Minibinder design against an actinomycete L,D-transpeptidase family protein

The target is an L,D-transpeptidase family protein from Actinomycetes, possibly a single domain of it.

Target sequence: MVTGDDISSPTSRVVMYQRDSAGWHAGPTWAAHNALRGWSAKHREGDLHSPMGVFTLTDAGGLKANPDTKLPYNQSSLFTIGGKGFEGEPLAGSFDYVVAIDYNRKTGVSPLDNTRPQGDAAGGGIWFHVDHGGPTHGCVSLKAENMKQLLQALDPARHPVVAMGDASFLQH

Starting binder sequence: QSSFARKIARFFKALARYLRKNKLKKPGLVIIFQDEDFDDDEFDEFLDLFDGEEDEDDFDSELFLRFLRREDFEELLR

Predicted complex (target, then binder):
């Protein structure tokens, strides 16, 4: 055994903390997949790492109708995906529900917008989306019911932010 | 970045110190925060205890856990 699983693990845990009158409270913990090779503080197009950092969540969309999110929601047939993932699993349905993670993207527009303010080499299109049963290329995937719960909970008036990564969170 | 996003970045650094001190090698953690009021004195006081500290002798793991309600946080780390 040469390395620990956390260096290149494609599995992660997702939780939402929301503030009420009694303080900060966690919701349920959801199992998730991330990119095949784990996490990177310096994500690049095609590196098969999910980007580490802190990003706002501002725009949503999907193949399916708005599941009662307060985020701007772009329903579009362009959220169609085919083919197979890294473990041979079908990818169809993965983009039924999407929340864009604001990594190297223009905010205030559909997740489908491919503007890359930091350039194409840094990659982009990093989303929460529906789980297909295996590692992603950079996104964070959740079971469909959990994606709907996430979309129903997010509220732009509450300034949603995601902090994500592994134990190497520090950028030194 | 918003003021709230900067506060969450400070929290994320404190979390990383907690994981290192306690030798926890978790796979990815994805933590979503939302709060309509980012003028939160209690959260600011918590972050100040762990932000920009010149004294690195003793990161107080128990104090860190108080803010996140230990039970919820331990479930996240399982």
């Amino acid at each position: 055994m040469v390395t620990g699983d956390d260096i290149s693990s494609p599995t992660s845990r997702v939780v939402m903390y929301q503030r009420d009158s009694a303080g900060w409270h966690a919701g349920p913990t959801w199992a998730a997949h991330n990119a095949l090779r784990g996490w990177s503080a310096k994500h690049r197009e095609g590196d098969l790492h999910s980007p580490m950092g802190v990003f706002t969540l501002t725009d949503a969309g999907g193949l399916k109708a708005n599941p009662d999110t307060k985020l701007p929601y772009n329903q579009s047939s362009l959220f169609t995906i085919g083919g197979k993932g890294f473990e041979g699993e079908p990818l169809a349905g993965s983009f039924d529900y999407v929340v864009a993670i604001d990594y190297n993207r223009k905010t205030g527009v559909s997740p489908l917008d491919n503007t890359r303010p930091q350039g194409d080499a840094a990659g982009g299109g990093i989303w929460f989306h529906v789980d297909h049963g295996g590692p992603t290329h950079g996104c964070v995937s959740l079971k469909a019911e959990n994606m709907k719960q996430l979309l129903q909970a997010l509220d732009p008036a509450r300034h949603p932010v995601v902090a994500m990564g592994d134990a190497s969170f520090l950028q030194h | 970045q918003s003021s709230f996003a900067r506060k969450i970045a400070r929290f994320f650094k404190a979390l990383a110190r907690y994981l290192r001190k306690n030798k926890l090698k978790k796979p990815g953690l994805v933590i979503i925060f939302q709060d309509e009021d980012f003028d939160d004195d209690e959260f600011d006081e918590f972050l100040d205890l762990f932000d920009g500290e010149e004294d690195e002798d003793d990161f107080d793991s128990e104090l860190f856990l108080r803010f996140l309600r230990r039970e919820d946080f331990e479930e996240l780390l399982r």

Every structure here, and every gain, loss or lack of change in binding, is a computational estimate rather than a measurement.

The first variant makes Ala5Tyr and Asp40Gly in the binder. Ala5, in the first helix, rests against target Val161, and Asp40, in a loop, forms a salt bridge with target Arg19. Compared with the starting design, the pair produces much looser predicted binding. No reliable pose emerges. Tyrosine may crowd a space suited to alanine, and glycine cannot keep the salt bridge, but the two effects cannot be separated.

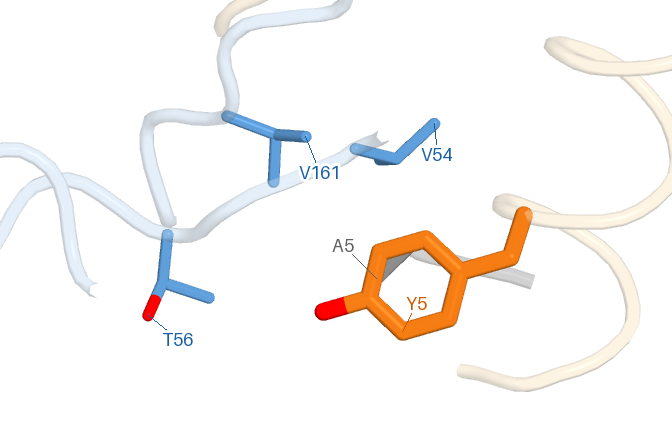
Ala5Tyr near target Val54, Thr56 and Val161, with the old side chain in gray, the new one in orange and target residues in blue. Here and below, any dashes link polar atoms that lie close in one sampled model; a bond that most other predictions lack is treated as absent in the text.

The starting design remains the parent for Leu29Tyr, Gln34Tyr and Arg78Trp. Leu29 in the binder's strand and Arg78 at its tail make backbone hydrogen bonds to target Gly165 and Arg13, respectively. Gln34 ends the strand, hydrogen bonding to target Gln18 and the backbone of Ala153 and Asp155. The mutations render the binder far less potent in the prediction, and its placement becomes uncertain. A rigid tyrosine probably cannot reproduce the bonds of the glutamine amide, though the other changes may contribute.

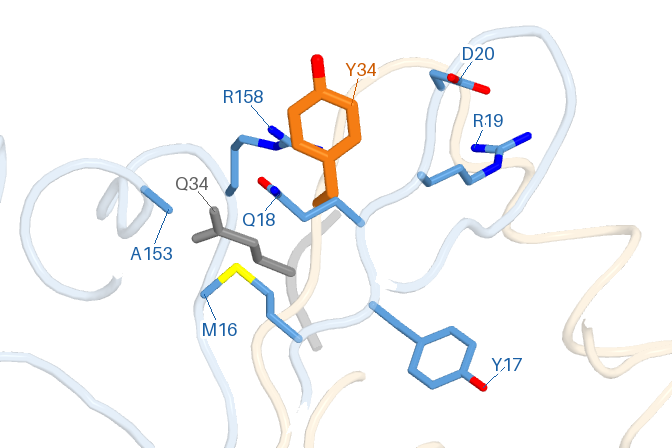
Gln34Tyr, laid onto the parent's pose, near target Met16, Gln18, Ala153 and Arg158.

Next come Gln1Lys, Phe33Ile and Leu68Phe. Gln1 grazes target Val54, strand residue Phe33 lies against target Tyr17 and Trp24, and Leu68 in the third helix also meets Tyr17. Adding these mutations should make binding weaker. Lys1 has no lasting contact, and Phe68 still reaches target Tyr17. Ile33 keeps target Trp24 and its backbone bond to Val161 but loses Tyr17, suggesting that it is too short to span both rings.

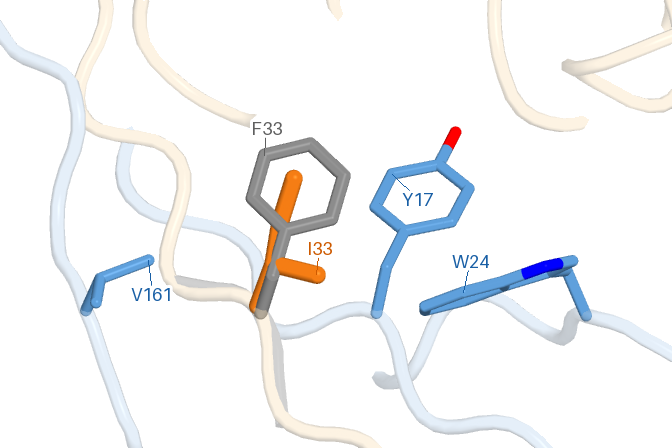
Phe33Ile with target Tyr17, Trp24 and Val161.

Another variant combines Phe12Asn, Val30Phe and Phe33Tyr. Phe12, in the first helix, covers target Ala163, Met164 and Phe169. Val30, in the strand, sits among target Val14, Trp39, Phe128 and Met164, while Phe33 spans the two target rings. The binder ends up binding far worse in the model, with no dependable pose. Each change is a plausible cause, since they put an amide on a nonpolar patch, extra bulk in a pocket and a hydroxyl on a packed ring.

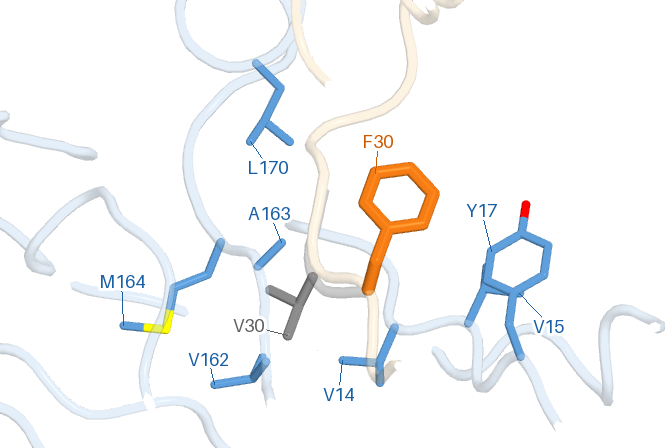
Val30Phe near target Val14, Val162 and Met164.

Ile8Ser, Arg20Asn and Gln34Met follow. In the first helix, Ile8 contacts target Val54 and Val161, and Arg20 brushes target Leu170. Gln34 holds the hydrogen bonds at the strand's end. Binding is predicted to be greatly weakened relative to the parent, and the complex cannot be placed with confidence. Methionine resembles glutamine in size but lacks its amide, and serine gives up most of isoleucine's nonpolar surface. Either loss could matter.

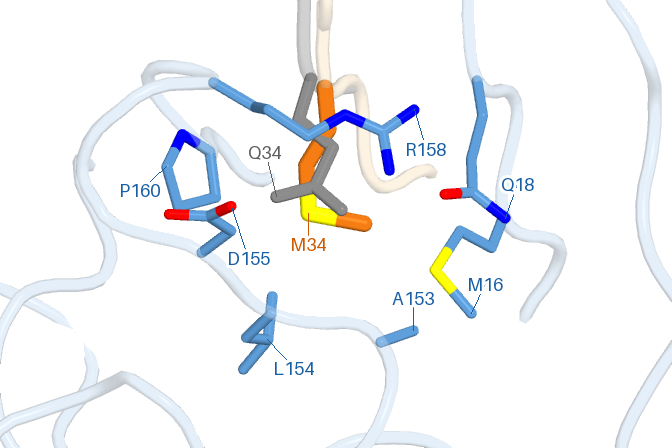
Gln34Met among target Met16, Gln18, Ala153, Asp155 and Arg158.

Arg20Lys, Ile31Leu and Leu68Tyr alter the light touch on target Leu170, a strand residue lying on target Val15 and Tyr17, and the third helix's contact with Tyr17. Placed in the parent, they shift predicted binding unfavorably. Lys20 and Leu31 keep their predecessors' contacts, but Tyr68 only skims target Tyr17, and binder Ala5 and Ile8 slip off target Val161. Slightly poorer packing in several places may be responsible.

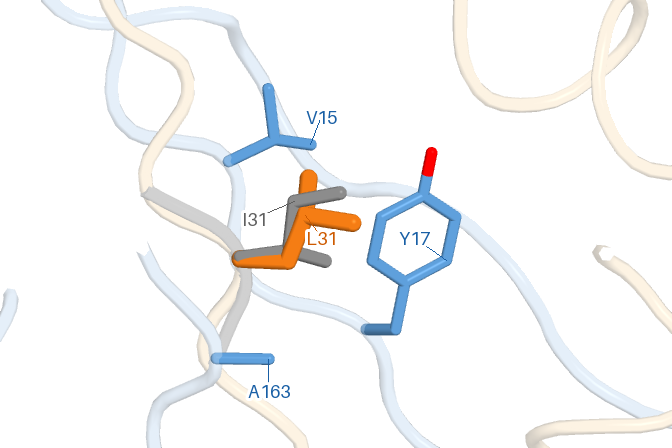
Ile31Leu with target Val15, Tyr17 and Ala163.

Leu15Ala and Phe33Leu change a first-helix residue with no steady target contact and the ring that meets target Tyr17 and Trp24. Together they produce much looser computed binding than the parent's, and no trustworthy pose. Leucine may cover the target's rings less well than phenylalanine does. Shortening Leu15 could also loosen the binder's own fold.

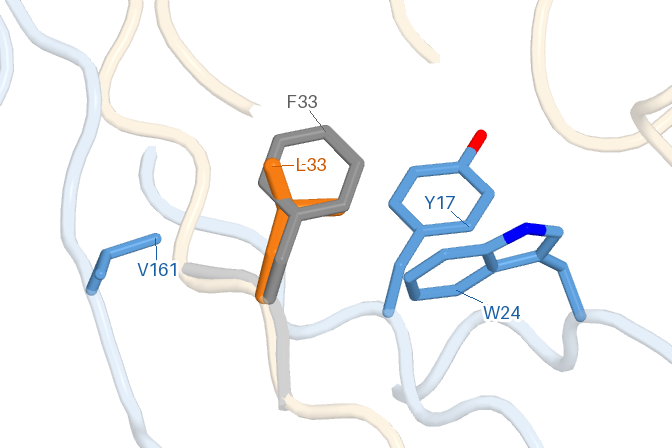
Phe33Leu beside target Tyr17, Trp24 and Val161.

The next variant carries Ile8Gly, Arg20Gln and Leu76Met. Ile8 sits on target Val54 and Val161, Arg20 lightly touches Leu170, and Leu76 in the fourth helix rests on target Val15. The set is predicted to render the binder less potent. Gly8 retains only a faint contact with target Val54, and Met76 leaves Val15 to graze Arg13 and Thr29, while Gln20 behaves as before. Binder Phe38 gains target Trp24 and Val161, but Phe4 loses Trp24. Reduced nonpolar packing and glycine's poor fit to helices are likely contributors.

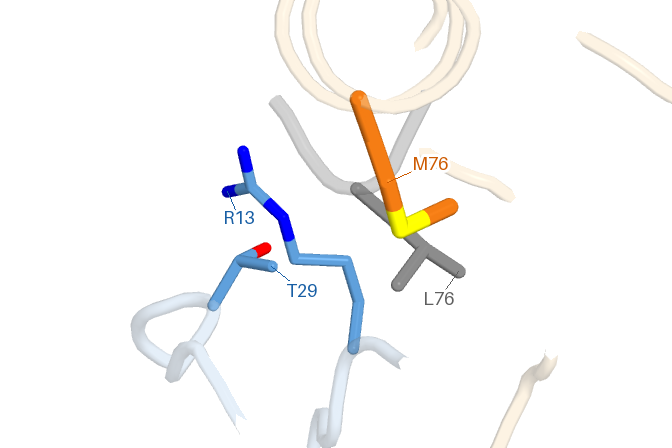
Leu76Met near target Arg13 and Thr29, with the parent laid onto the variant's pose.

Phe12Asn returns with Leu68Val, replacing the ring on target Ala163, Met164 and Phe169 and the leucine on target Tyr17. Adding the pair is expected to make binding far weaker, and the model finds no convincing pose. Both variants containing Asn12 fare this way, which suggests that this patch needs nonpolar cover, although neither isolates the mutation.

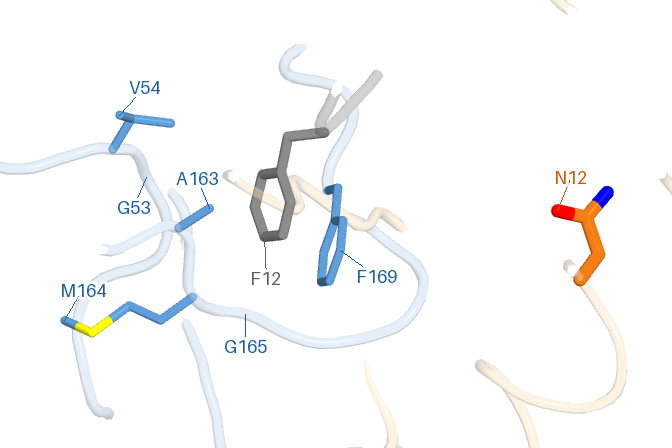
Phe12Asn, laid onto the parent's pose, near target Val54, Ala163, Met164 and Phe169.

Phe4Leu and Phe33Pro replace two rings that share target Trp24. Phe4, in the first helix, also packs against target Val161, and Phe33 bonds to that residue's backbone. The binder ends up with far worse predicted binding and no well-defined position. Proline lacks a backbone NH and probably disrupts strand pairing, on top of the loss of both rings.

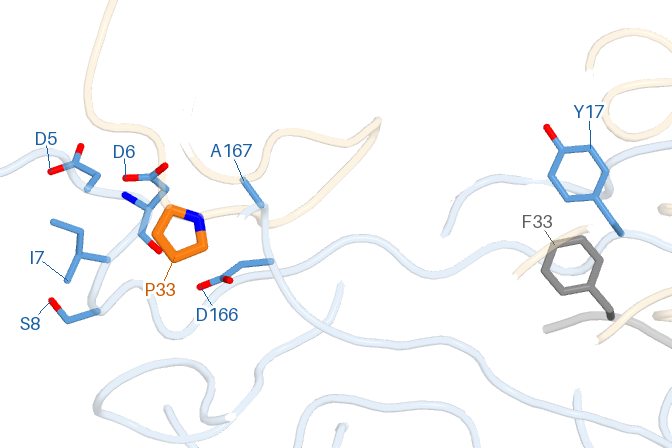
Phe33Pro, laid onto the parent's pose, with target residues including Tyr17, Asp166 and Ala167.

Still on the starting design, Phe12Trp and Pro27Gly change the ring over target Ala163, Met164 and Phe169 and a loop residue that grazes target Asp6, Ser9 and Thr11. Predicted binding is improved, and this variant becomes the parent. Trp12 keeps the old contacts and adds target Val54 and Gly165, while Gly27 lies lightly against target Gly165 and Asp166. Binder Ile32 gains target Leu150, though Ala5 and Gln34 lose some packing. The larger ring plausibly covers the patch more fully, and glycine may ease the turn into the strand, so the credit cannot be assigned to either alone.

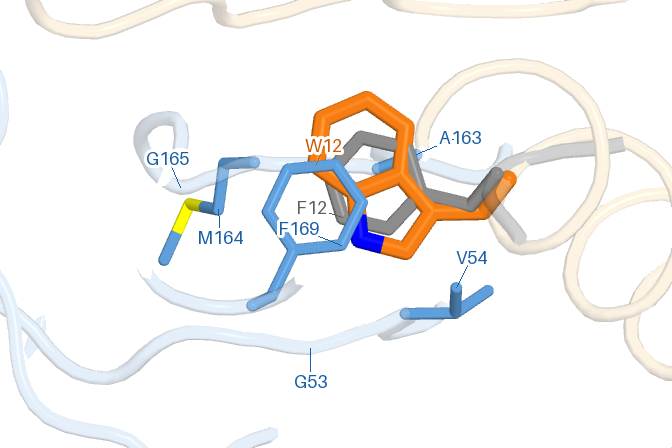
Phe12Trp with target Val54, Ala163, Met164, Gly165 and Phe169.

The new parent receives Ala16Ile, Leu19Phe and Asp40Phe. In the first helix, Ala16 contacts target Phe169 and Leu170, and Leu19 contacts Leu170. Asp40 pairs with target Arg19. The three shift computed binding favorably and are carried forward. Phe19 now rests on target Ala167, Ile16 just reaches it, and Phe40 has no stable contact. Binder Ala9 gains target Val54, and Asp72 and Phe73 take over from Leu68 at target Tyr17. This wider repacking may account for the gain, which comes despite the lost salt bridge.

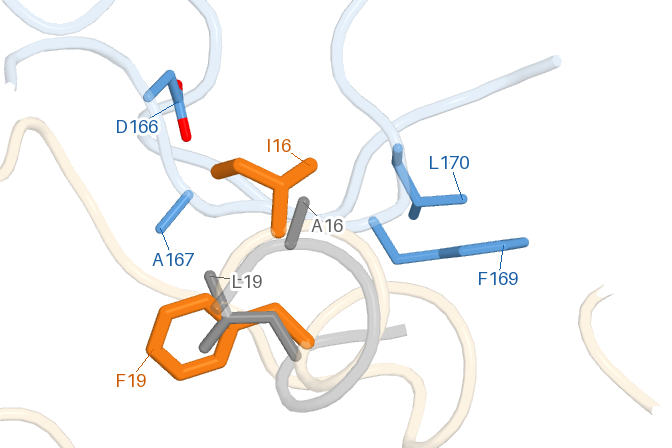
Ala16Ile and Leu19Phe near target Asp166, Ala167, Phe169 and Leu170.

Phe38Glu, Phe40Asp and Glu56Asp all change loop residues that make no steady target contact in this parent. They produce looser predicted binding. Yet Glu38 hydrogen bonds to target His159 and Asp40 recovers the salt bridge with Arg19, while Asp56 stays clear of the target. Binder Phe73 meanwhile leaves target Tyr17 and Trp24, and Asp72 loses its bond to Tyr17. Exposed polar contacts, which compete with water, may be poor compensation for that aromatic packing.

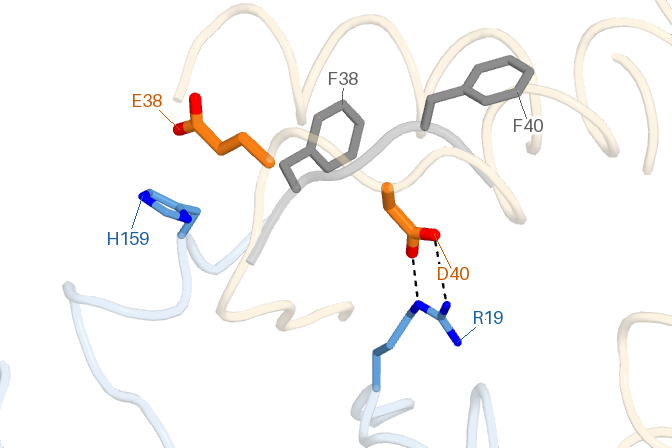
Phe38Glu and Phe40Asp with target Arg19 and His159.

On the same parent, Phe40Asp is combined with Phe46Tyr and Glu71Met. Phe40 and second-helix residue Phe46 have no lasting target contacts, and Glu71 in the third helix lies against target Trp24. The mutations render the binder more potent in the prediction, making this the new parent. Asp40 again pairs with target Arg19, Tyr46 stays off the interface, and Met71 keeps the contact with target Trp24. Binder Glu75 and Leu76 settle onto target Val15 as Ile31 leaves it. Methionine probably suits the indole better than a charged glutamate does. Restoring Asp40 has now accompanied both a loss and a gain, so its own worth is unclear.

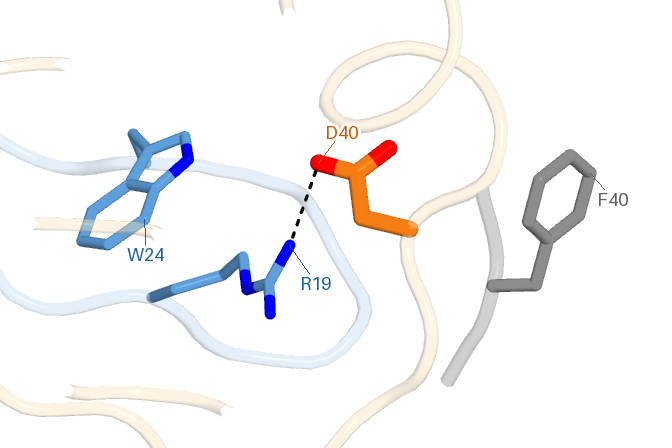
Phe40Asp with target Arg19 and Trp24, with the previous parent laid onto the variant's pose.

Lys21His, Phe33Met and Phe73Asp follow. Lys21, in the first helix, makes no steady target contact, whereas Phe33 and fourth-helix residue Phe73 both lie on target Tyr17 and Trp24. Adding these mutations should make binding much weaker. His21 remains off the interface, Met33 keeps target Trp24 but loses Tyr17, and Asp73 holds neither. Binder Leu76 also leaves target Val15. Stripping two rings from the same aromatic patch and introducing a charge is the likely cause.

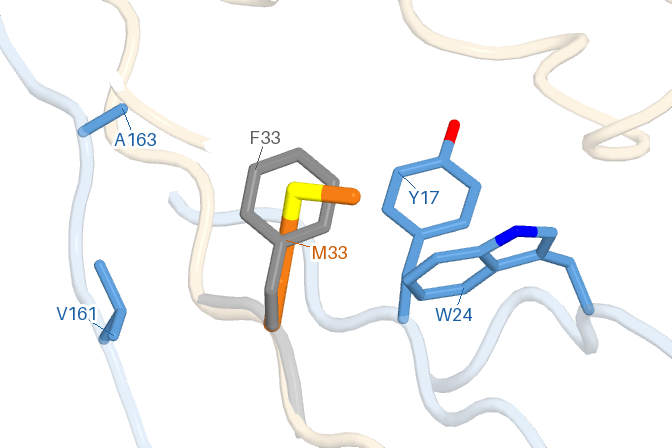
Phe33Met with target Tyr17, Trp24, Val161 and Ala163.

Val30Phe and Phe33Ile are then tried together. In the parent, Val30 nestles among target Val14, Trp39, Phe128, Val140 and Met164, and Phe33 spans Tyr17 and Trp24. The binder ends up with worse predicted binding. Phe30 keeps its backbone bonds but trades target Trp39 and Phe128 for Ser12 and Val162, as though too large to sit where valine does. Ile33 again loses target Tyr17, and binder Ile32 shifts from target Leu57 to Leu150. Both mutations may disturb the fit of the strand.

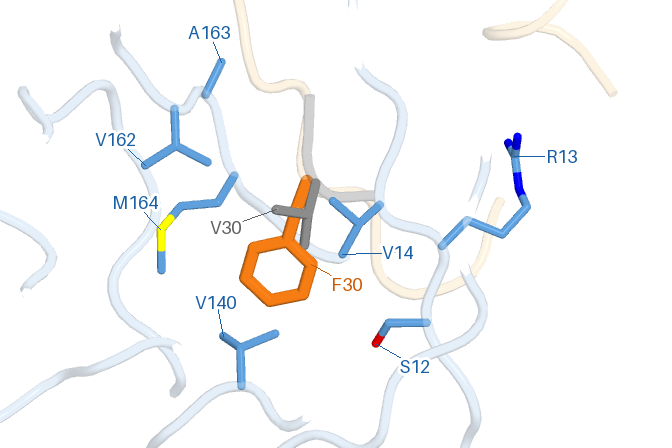
Val30Phe among target Ser12, Val14, Val140, Val162 and Met164.

The best design overall carries Phe12Trp, Ala16Ile, Leu19Phe, Pro27Gly, Phe46Tyr and Glu71Met, with Asp40 restored. It has a confidently modelled interface and far better predicted binding than the start.

Final binder sequence: QSSFARKIARFWKALIRYFRKNKLKKGGLVIIFQDEDFDDDEFDEYLDLFDGEEDEDDFDSELFLRFLRRMDFEELLR

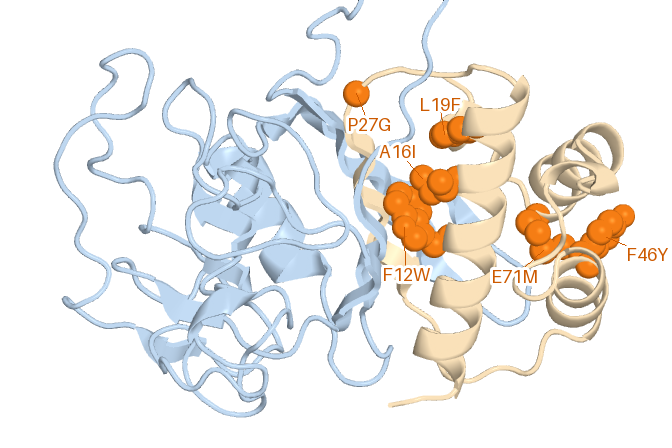
The final complex, with the target in pale blue, the binder in pale orange and side chains that differ from the start as orange spheres.

The predictions favor a binder whose strand, residues 28 to 34, pairs on both sides, with the target strands around Arg13 to Tyr17 and Val161 to Gly165. Along it they favor compact Val30 in the pocket by target Trp39 and Phe128, branched nonpolar Ile31 and Ile32, and the Gln34 amide for bonding to target Gln18, Ala153 and Asp155. Binder Phe33 should bridge target Tyr17 and Trp24, supported by Phe73 and Met71. Every variant replacing Phe33 scores worse, even with tyrosine, though always alongside other mutations.

On the binder's first helix, the models prefer nonpolar Phe4 and Ile8 over target Val161, a large aromatic at position 12 over target Val54, Ala163 and Met164, and nonpolar residues at 16 and 19 near target Ala167. The binder's salt bridge from Asp40 to target Arg19 appears optional. The changes to avoid, on these predictions, are proline in the strand, bulk at binder position 30, loss of the amide at 34, small or polar residues at 8 and 12, and new surface charges that come at the cost of aromatic packing.